The target is the RNA-binding protein Hfq from Paraburkholderia.

Target sequence: MTARPSVQDDFLQALVKDKTTVNVFLVNGIRLSGQLAGFDPFVVLLESGSTVQLIFKHAISTVVPVNGMGPTRAPTDAPVSPDKPNQQRTRVR

Starting antibody Fv, numbered sequentially along each chain: VH: EVQLQQSGVELVRAGSSVKMSCKASGYTFTDYLLNWVKQRPGQGLEWIGYNDPDDGEATYNEKFKGKTTLTVDKSSNTAYMQLRSLTSEDSAVYFCARNRMMSKYGALLYWGQGTTLTVSS VL: DIQMTQIPSSLSASLGDRVSISCRASQDINLLLNWYQQKPDGTIKLLIYFAAILQSGVPSRFSGSGSGTDYSLTISNLEQEDIATYFCQQSLGLAWTFGGGTKLEIK

All structures and binding effects described here are computed predictions, and none has been measured.

## Variant 1

VH F29I/Y105F with VL A52T/L92Y scores below the starting design. VH Tyr105, in CDR-H3, rests against Hfq Ala37, Leu45, Glu47 and Val52 and hydrogen-bonds to Glu47. Phenylalanine keeps the ring but lacks the hydroxyl. That loss may matter, but the variant cannot be placed reliably and any of the mutations could contribute.

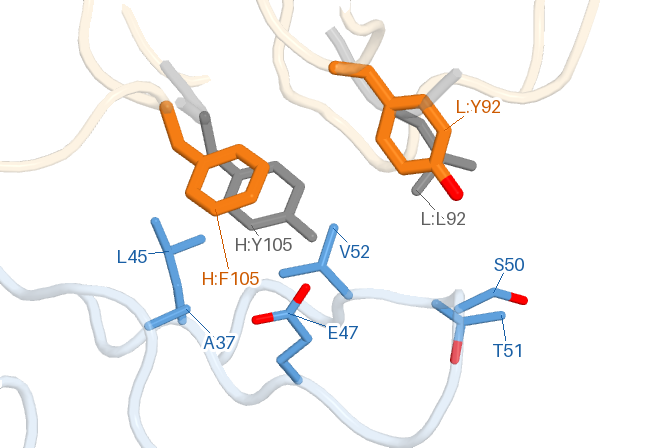
VH Y105F and VL L92Y near Hfq Leu45, Glu47 and Val52, with old side chains gray, new ones orange and target residues blue. These views use one predicted model apiece and draw its polar contacts as dashes; only those that persist from model to model count as bonds in the text.

## Variant 2

VH S103Q/Y105G with VL F50L is predicted to be severely damaging, and its binding mode is uncertain. Glycine removes the VH Tyr105 side chain, while glutamine may be too long to reproduce the hydrogen bond from VH Ser103 to the Hfq Ala37 backbone. Leucine shrinks VL Phe50, which covers the hydrophobic Hfq strand residues Val43, Leu45 and Leu54.

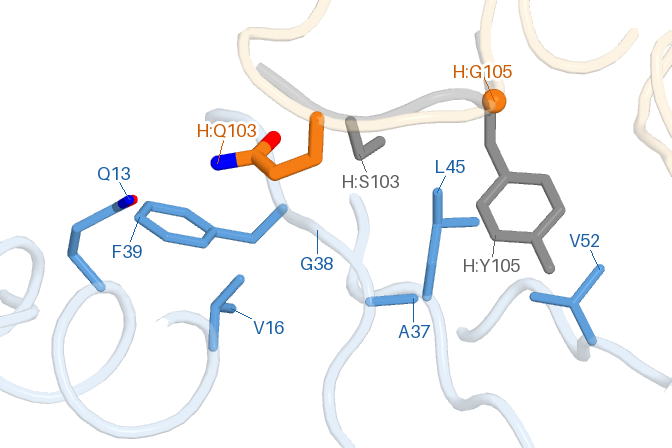
VH S103Q/Y105G near Hfq Ala37, Leu45 and Val52, overlaid on the earlier pose.

## Variant 3

VH M102P with VL I29V/A95P is predicted to be tolerated, scoring level with the starting design, which is retained. VH Met102 grazes Hfq Gln13, and proline also brushes Val16 and Ala37. Neither VL site makes steady contact. The binder shifts, and VL Tyr49 loses its hydrogen bond to Hfq Asp40 at no evident net cost.

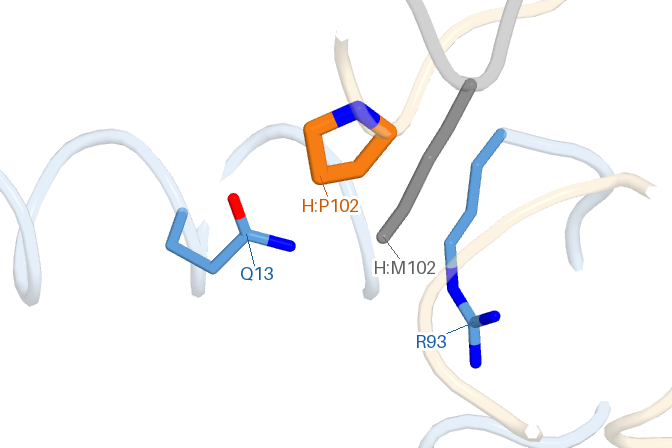
VH M102P with Hfq Gln13 and Arg93.

## Variant 4

VH Y105V with VL L32G/Y49I/L92Y underperforms badly in silico and finds no dependable pose. Aliphatic side chains replace VH Tyr105 and the framework residue VL Tyr49, so their hydrogen bonds to Hfq Glu47 and Asp40 cannot form. VL Leu32 and Leu92 touch Hfq only lightly, making the tyrosines the likelier explanation.

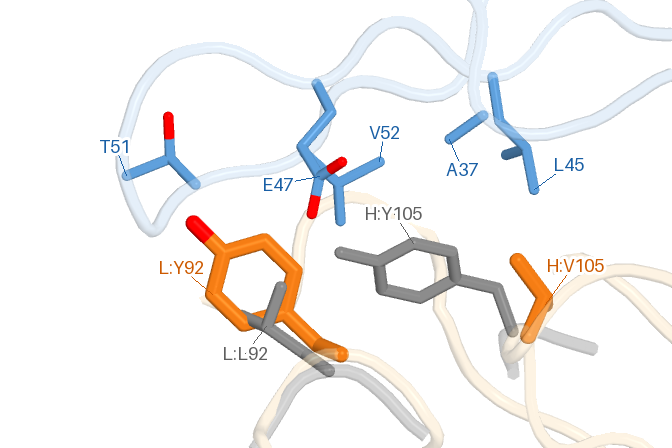
VH Y105V and VL L92Y near Hfq Glu47 and Val52, overlaid on the earlier pose.

## Variant 5

VH M101E/S103D with VL L31I is expected to reduce affinity greatly. VH Met101 lies against Hfq Gly38, Phe39 and Leu45, and VH Ser103 bonds to the neighboring backbone. With no reliable pose, the cause is an inference: the new carboxylates would be costly to bury, especially on a face already carrying Hfq Asp40 and Glu47.

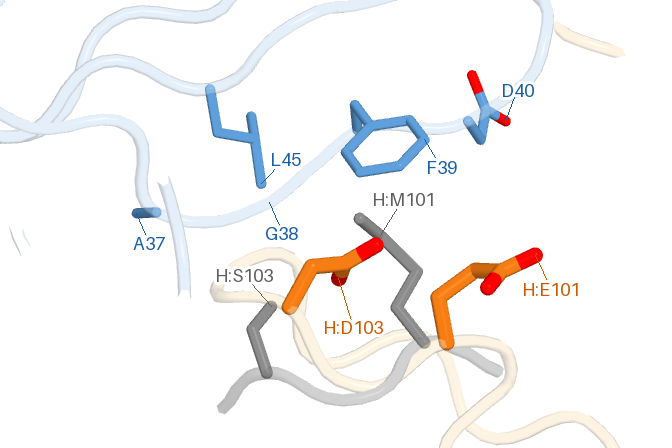
VH M101E/S103D near Hfq Ala37, Phe39 and Asp40, overlaid on the earlier pose.

## Variant 6

VL L31V/F50V/I53Y/L92V scores far below the starting design, with its placement unresolved. In CDR-L2, valine probably cannot span the patch that VL Phe50 covers. Tyrosine may crowd the spot where VL Ile53 meets Hfq Phe42 and Phe56.

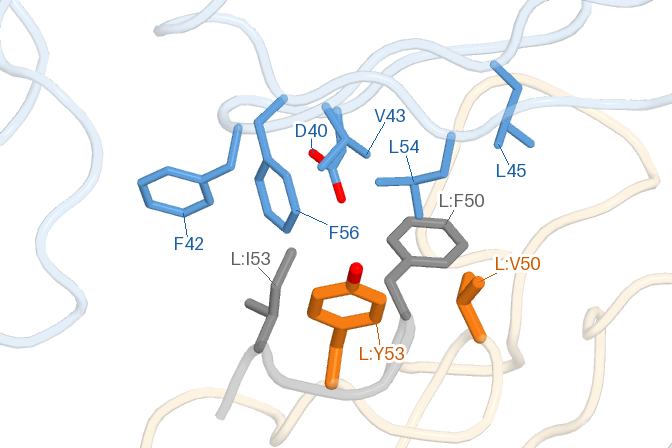
VL F50V/I53Y near Hfq Phe42, Val43, Leu54 and Phe56.

## Variant 7

VH Y105L with VL F50W is predicted to weaken binding sharply, and no convincing pose emerges. Leucine lacks the ring and hydroxyl of VH Tyr105, while tryptophan is bulkier than VL Phe50. Both replacements are hydrophobic, suggesting that shape or hydrogen bonding also matters in at least one of these sites.

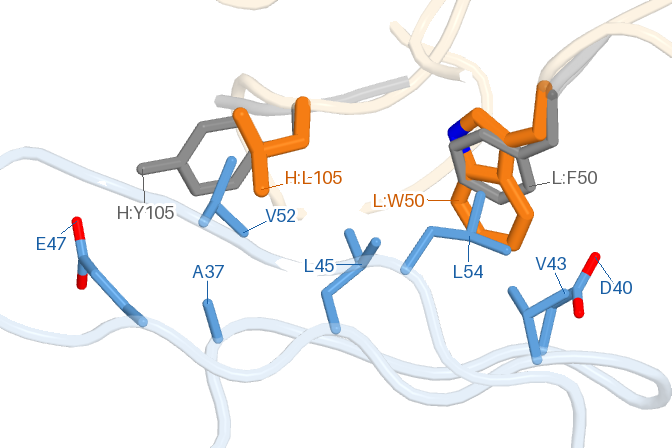
VL F50W and VH Y105L near Hfq Leu45, Glu47 and Leu54, overlaid on the earlier pose.

## Variant 8

VH R100K/Y105F with VL L31I/Y49R underperforms the starting design in silico. VH Arg100 forms a salt bridge with Hfq Asp40, which VL Tyr49 also engages. Lysine and arginine offer positive charge there, yet the pose becomes uncertain. Charge alone seems insufficient, although the missing VH Tyr105 hydroxyl could also be responsible.

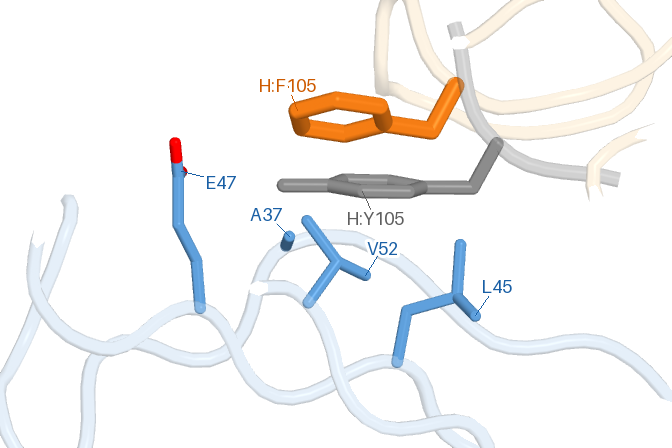
VH Y105F with Hfq Ala37, Leu45, Glu47 and Val52.

## Variant 9

VH M102R with VL A52L is predicted to be advantageous and becomes the best design so far. Where methionine grazed only Hfq Gln13, VH Arg102 also reaches lightly to Val16, Ala37 and Gly38. VL Leu52 brushes Hfq Phe56, with which alanine had no steady contact. Either side chain may help by extending the edge of the interface.

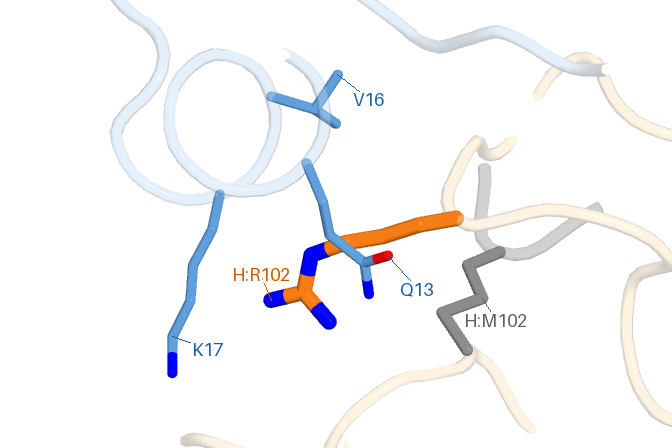
VH M102R beside Hfq Gln13, Val16 and Lys17.

## Variant 10

VL L32G/Y49F/F50E/I53L scores far below the best design so far and cannot be positioned with confidence. Glutamate at VL 50 would put a charge against Hfq Val43, Leu45 and Leu54, a plausible main cause. Phenylalanine at VL 49 also gives up the hydrogen bond to Hfq Asp40.

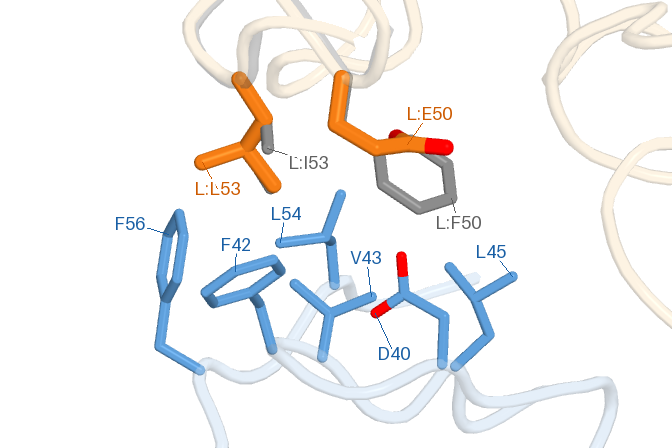
VL F50E/I53L near Hfq Phe42, Val43, Leu45 and Leu54, overlaid on the earlier pose.

## Variant 11

For VH R102K with VL F50L/L52A, the prediction is much weaker binding, with no settled pose. Lysine keeps the charge of VH Arg102 but not its broad guanidinium group, and alanine withdraws VL 52 from Hfq Phe56. Altering both recent gains while removing the VL Phe50 ring may compound the loss.

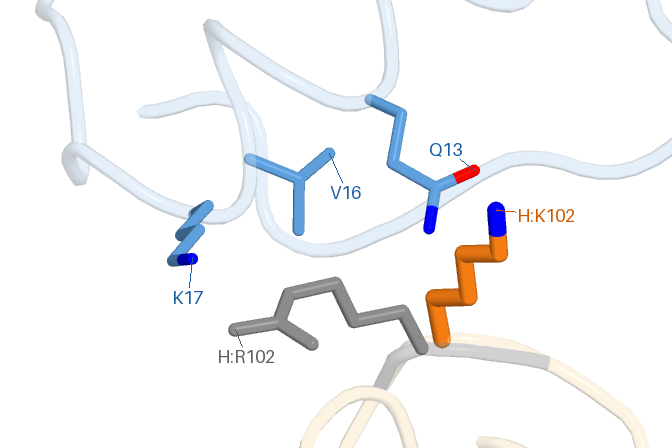
VH R102K near Hfq Gln13, Val16 and Lys17, overlaid on the earlier pose.

## Variant 12

VH K104R/Y105F with VL L52I/L92S is predicted to be damaging, and its pose is unreliable. VH Lys104 lies at the edge of Hfq Glu47, and arginine preserves its charge, but VH 105 again loses its hydroxyl. Variants carrying Y105F fall less far than those with glycine, valine or leucine there, hinting that the ring itself helps.

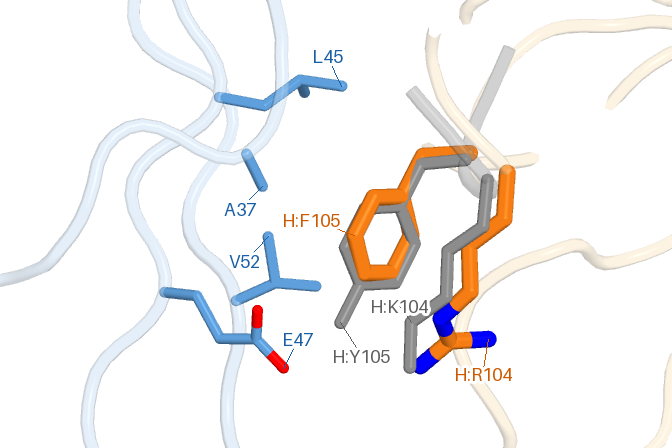
VH K104R/Y105F near Hfq Leu45, Glu47 and Val52.

## Variant 13

VH R100K with VL N30H/L32Y/F50L is expected to reduce affinity substantially. In the best design so far, VL Asn30 of CDR-L1 hydrogen-bonds to the Hfq Val52 backbone. Histidine may not match that geometry, and tyrosine at VL 32 adds bulk beside a shrunken VL 50. Without a trustworthy pose, these effects cannot be separated.

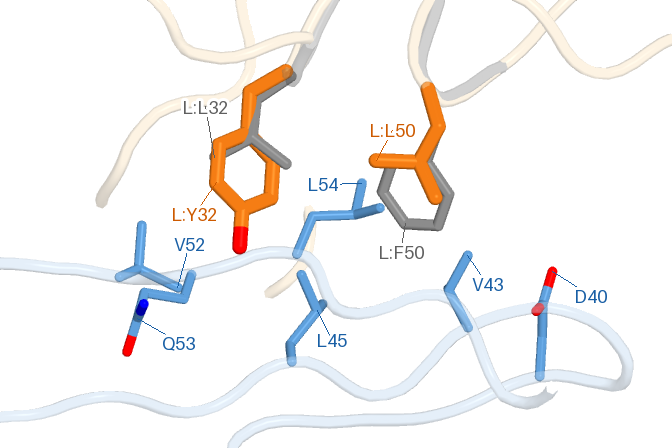
VL L32Y/F50L near Hfq Leu45, Val52 and Leu54, overlaid on the earlier pose.

## Variant 14

VH G26P/R100N with VL I29V outperforms the best design so far in silico and replaces it. The contacts do not explain why. VH Asn100 gives up the salt bridge to Hfq Asp40 without a steady substitute, VL Phe50 loses its packing against Hfq Leu45, and the other mutated sites make no steady contact. The salt bridge appears dispensable in this setting.

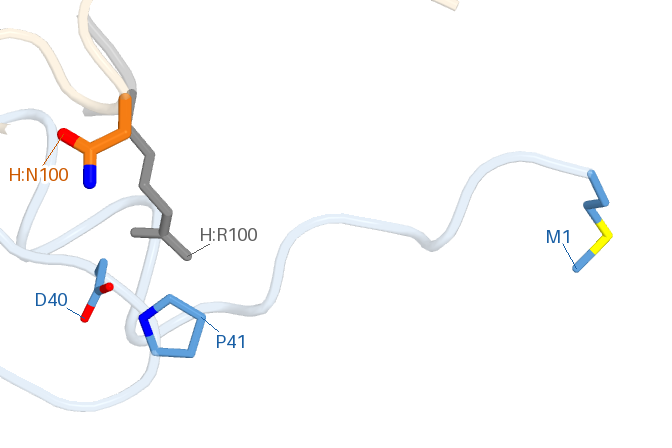
VH R100N with Hfq Met1, Asp40 and Pro41.

## Variant 15

VH M101F with VL Y49M is predicted to be highly damaging, leaving the binding mode in doubt. VH Met101 now lies along Hfq Gly38, Phe39 and Asp40, where a rigid ring may fit less well than a flexible chain. Methionine at VL 49 sacrifices the hydrogen bond to Hfq Asp40, perhaps more important with VH Arg100 gone.

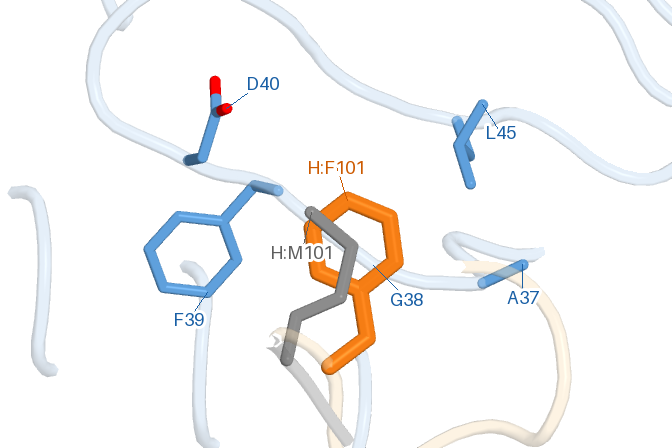
VH M101F near Hfq Gly38, Phe39 and Asp40.

## Variant 16

VL F50L/L52E scores below the best design so far. VL Leu50 still meets Hfq Leu54 but trades Val43 for Leu45, and VL Glu52 only grazes Hfq Phe56, against which leucine had settled. The VH Asp31 backbone gains a hydrogen bond to Hfq Gln13, and VH Arg102 leans on Hfq Val16 and Lys17. These gains apparently fail to offset poorer hydrophobic coverage.

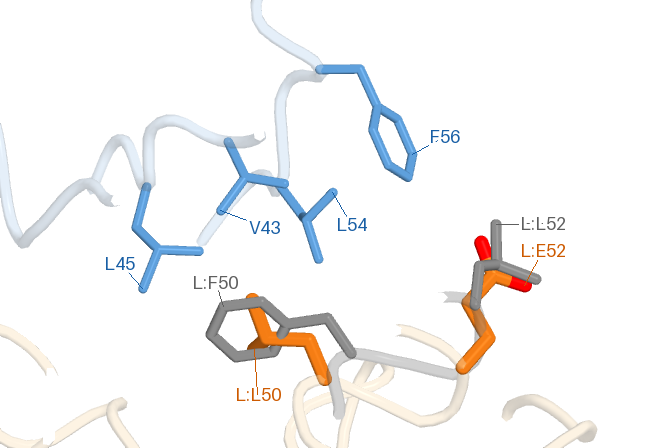
VL F50L/L52E with Hfq Val43, Leu45, Leu54 and Phe56.

## Variant 17

VH D54E/N99L/A107P with VL L94T is predicted to strengthen binding and is carried forward. The longer VH Glu54, in CDR-H2, just reaches Hfq Lys17, an opposite charge. The other mutated sites make no steady contact, but VH Arg102 now rests on Hfq Val16 and VL Leu31 on Hfq Leu54. L99 and Pro107 in VH may help shape CDR-H3, though no mutation is tested alone.

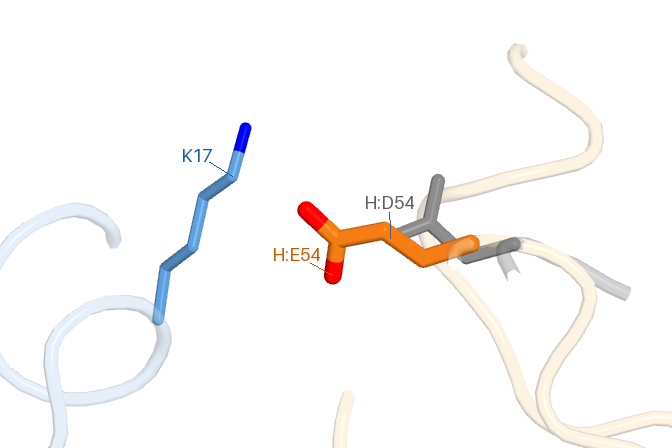
VH D54E beside Hfq Lys17.

## What the predictions favor

Variant 17 is the best design overall and scores far above the start, with a moderately confident predicted interface. It carries VH G26P/D54E/N99L/R100N/M102R/A107P and VL I29V/A52L/L94T.

Final sequence: VH: EVQLQQSGVELVRAGSSVKMSCKASPYTFTDYLLNWVKQRPGQGLEWIGYNDPEDGEATYNEKFKGKTTLTVDKSSNTAYMQLRSLTSEDSAVYFCARLNMRSKYGPLLYWGQGTTLTVSS VL: DIQMTQIPSSLSASLGDRVSISCRASQDVNLLLNWYQQKPDGTIKLLIYFALILQSGVPSRFSGSGSGTDYSLTISNLEQEDIATYFCQQSLGTAWTFGGGTKLEIK

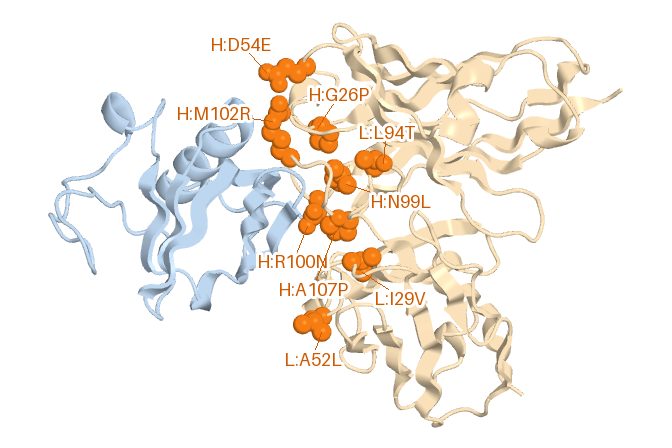
The final complex, with Hfq pale blue, the binder pale orange and side chains that differ from the start as orange spheres.

The predictions favor covering Hfq's hydrophobic strands with VH Tyr105 and VL Phe50, flanked by flexible VH Met101 and aliphatic VL Leu31, Leu52 and Ile53. Around this core, Hfq Glu47 pairs with the VH Tyr105 hydroxyl and the positive VH Lys104. Hfq Asp40 is served by neutral donors, VL Tyr49 and, in the final model, VH Asn100. Compact polar side chains at VH Ser103 and VL Asn30 bond to the target backbone, while the long VH Arg102 lies along the Hfq helix at Gln13, Val16 and Lys17.

Since mutations always come in groups, individual preferences remain inferences. The predictions argue against replacing VH Tyr105, VL Tyr49 or VL Phe50, and against acidic side chains over the hydrophobic strands. They favor keeping that core and making changes at its rim and in the supporting loops.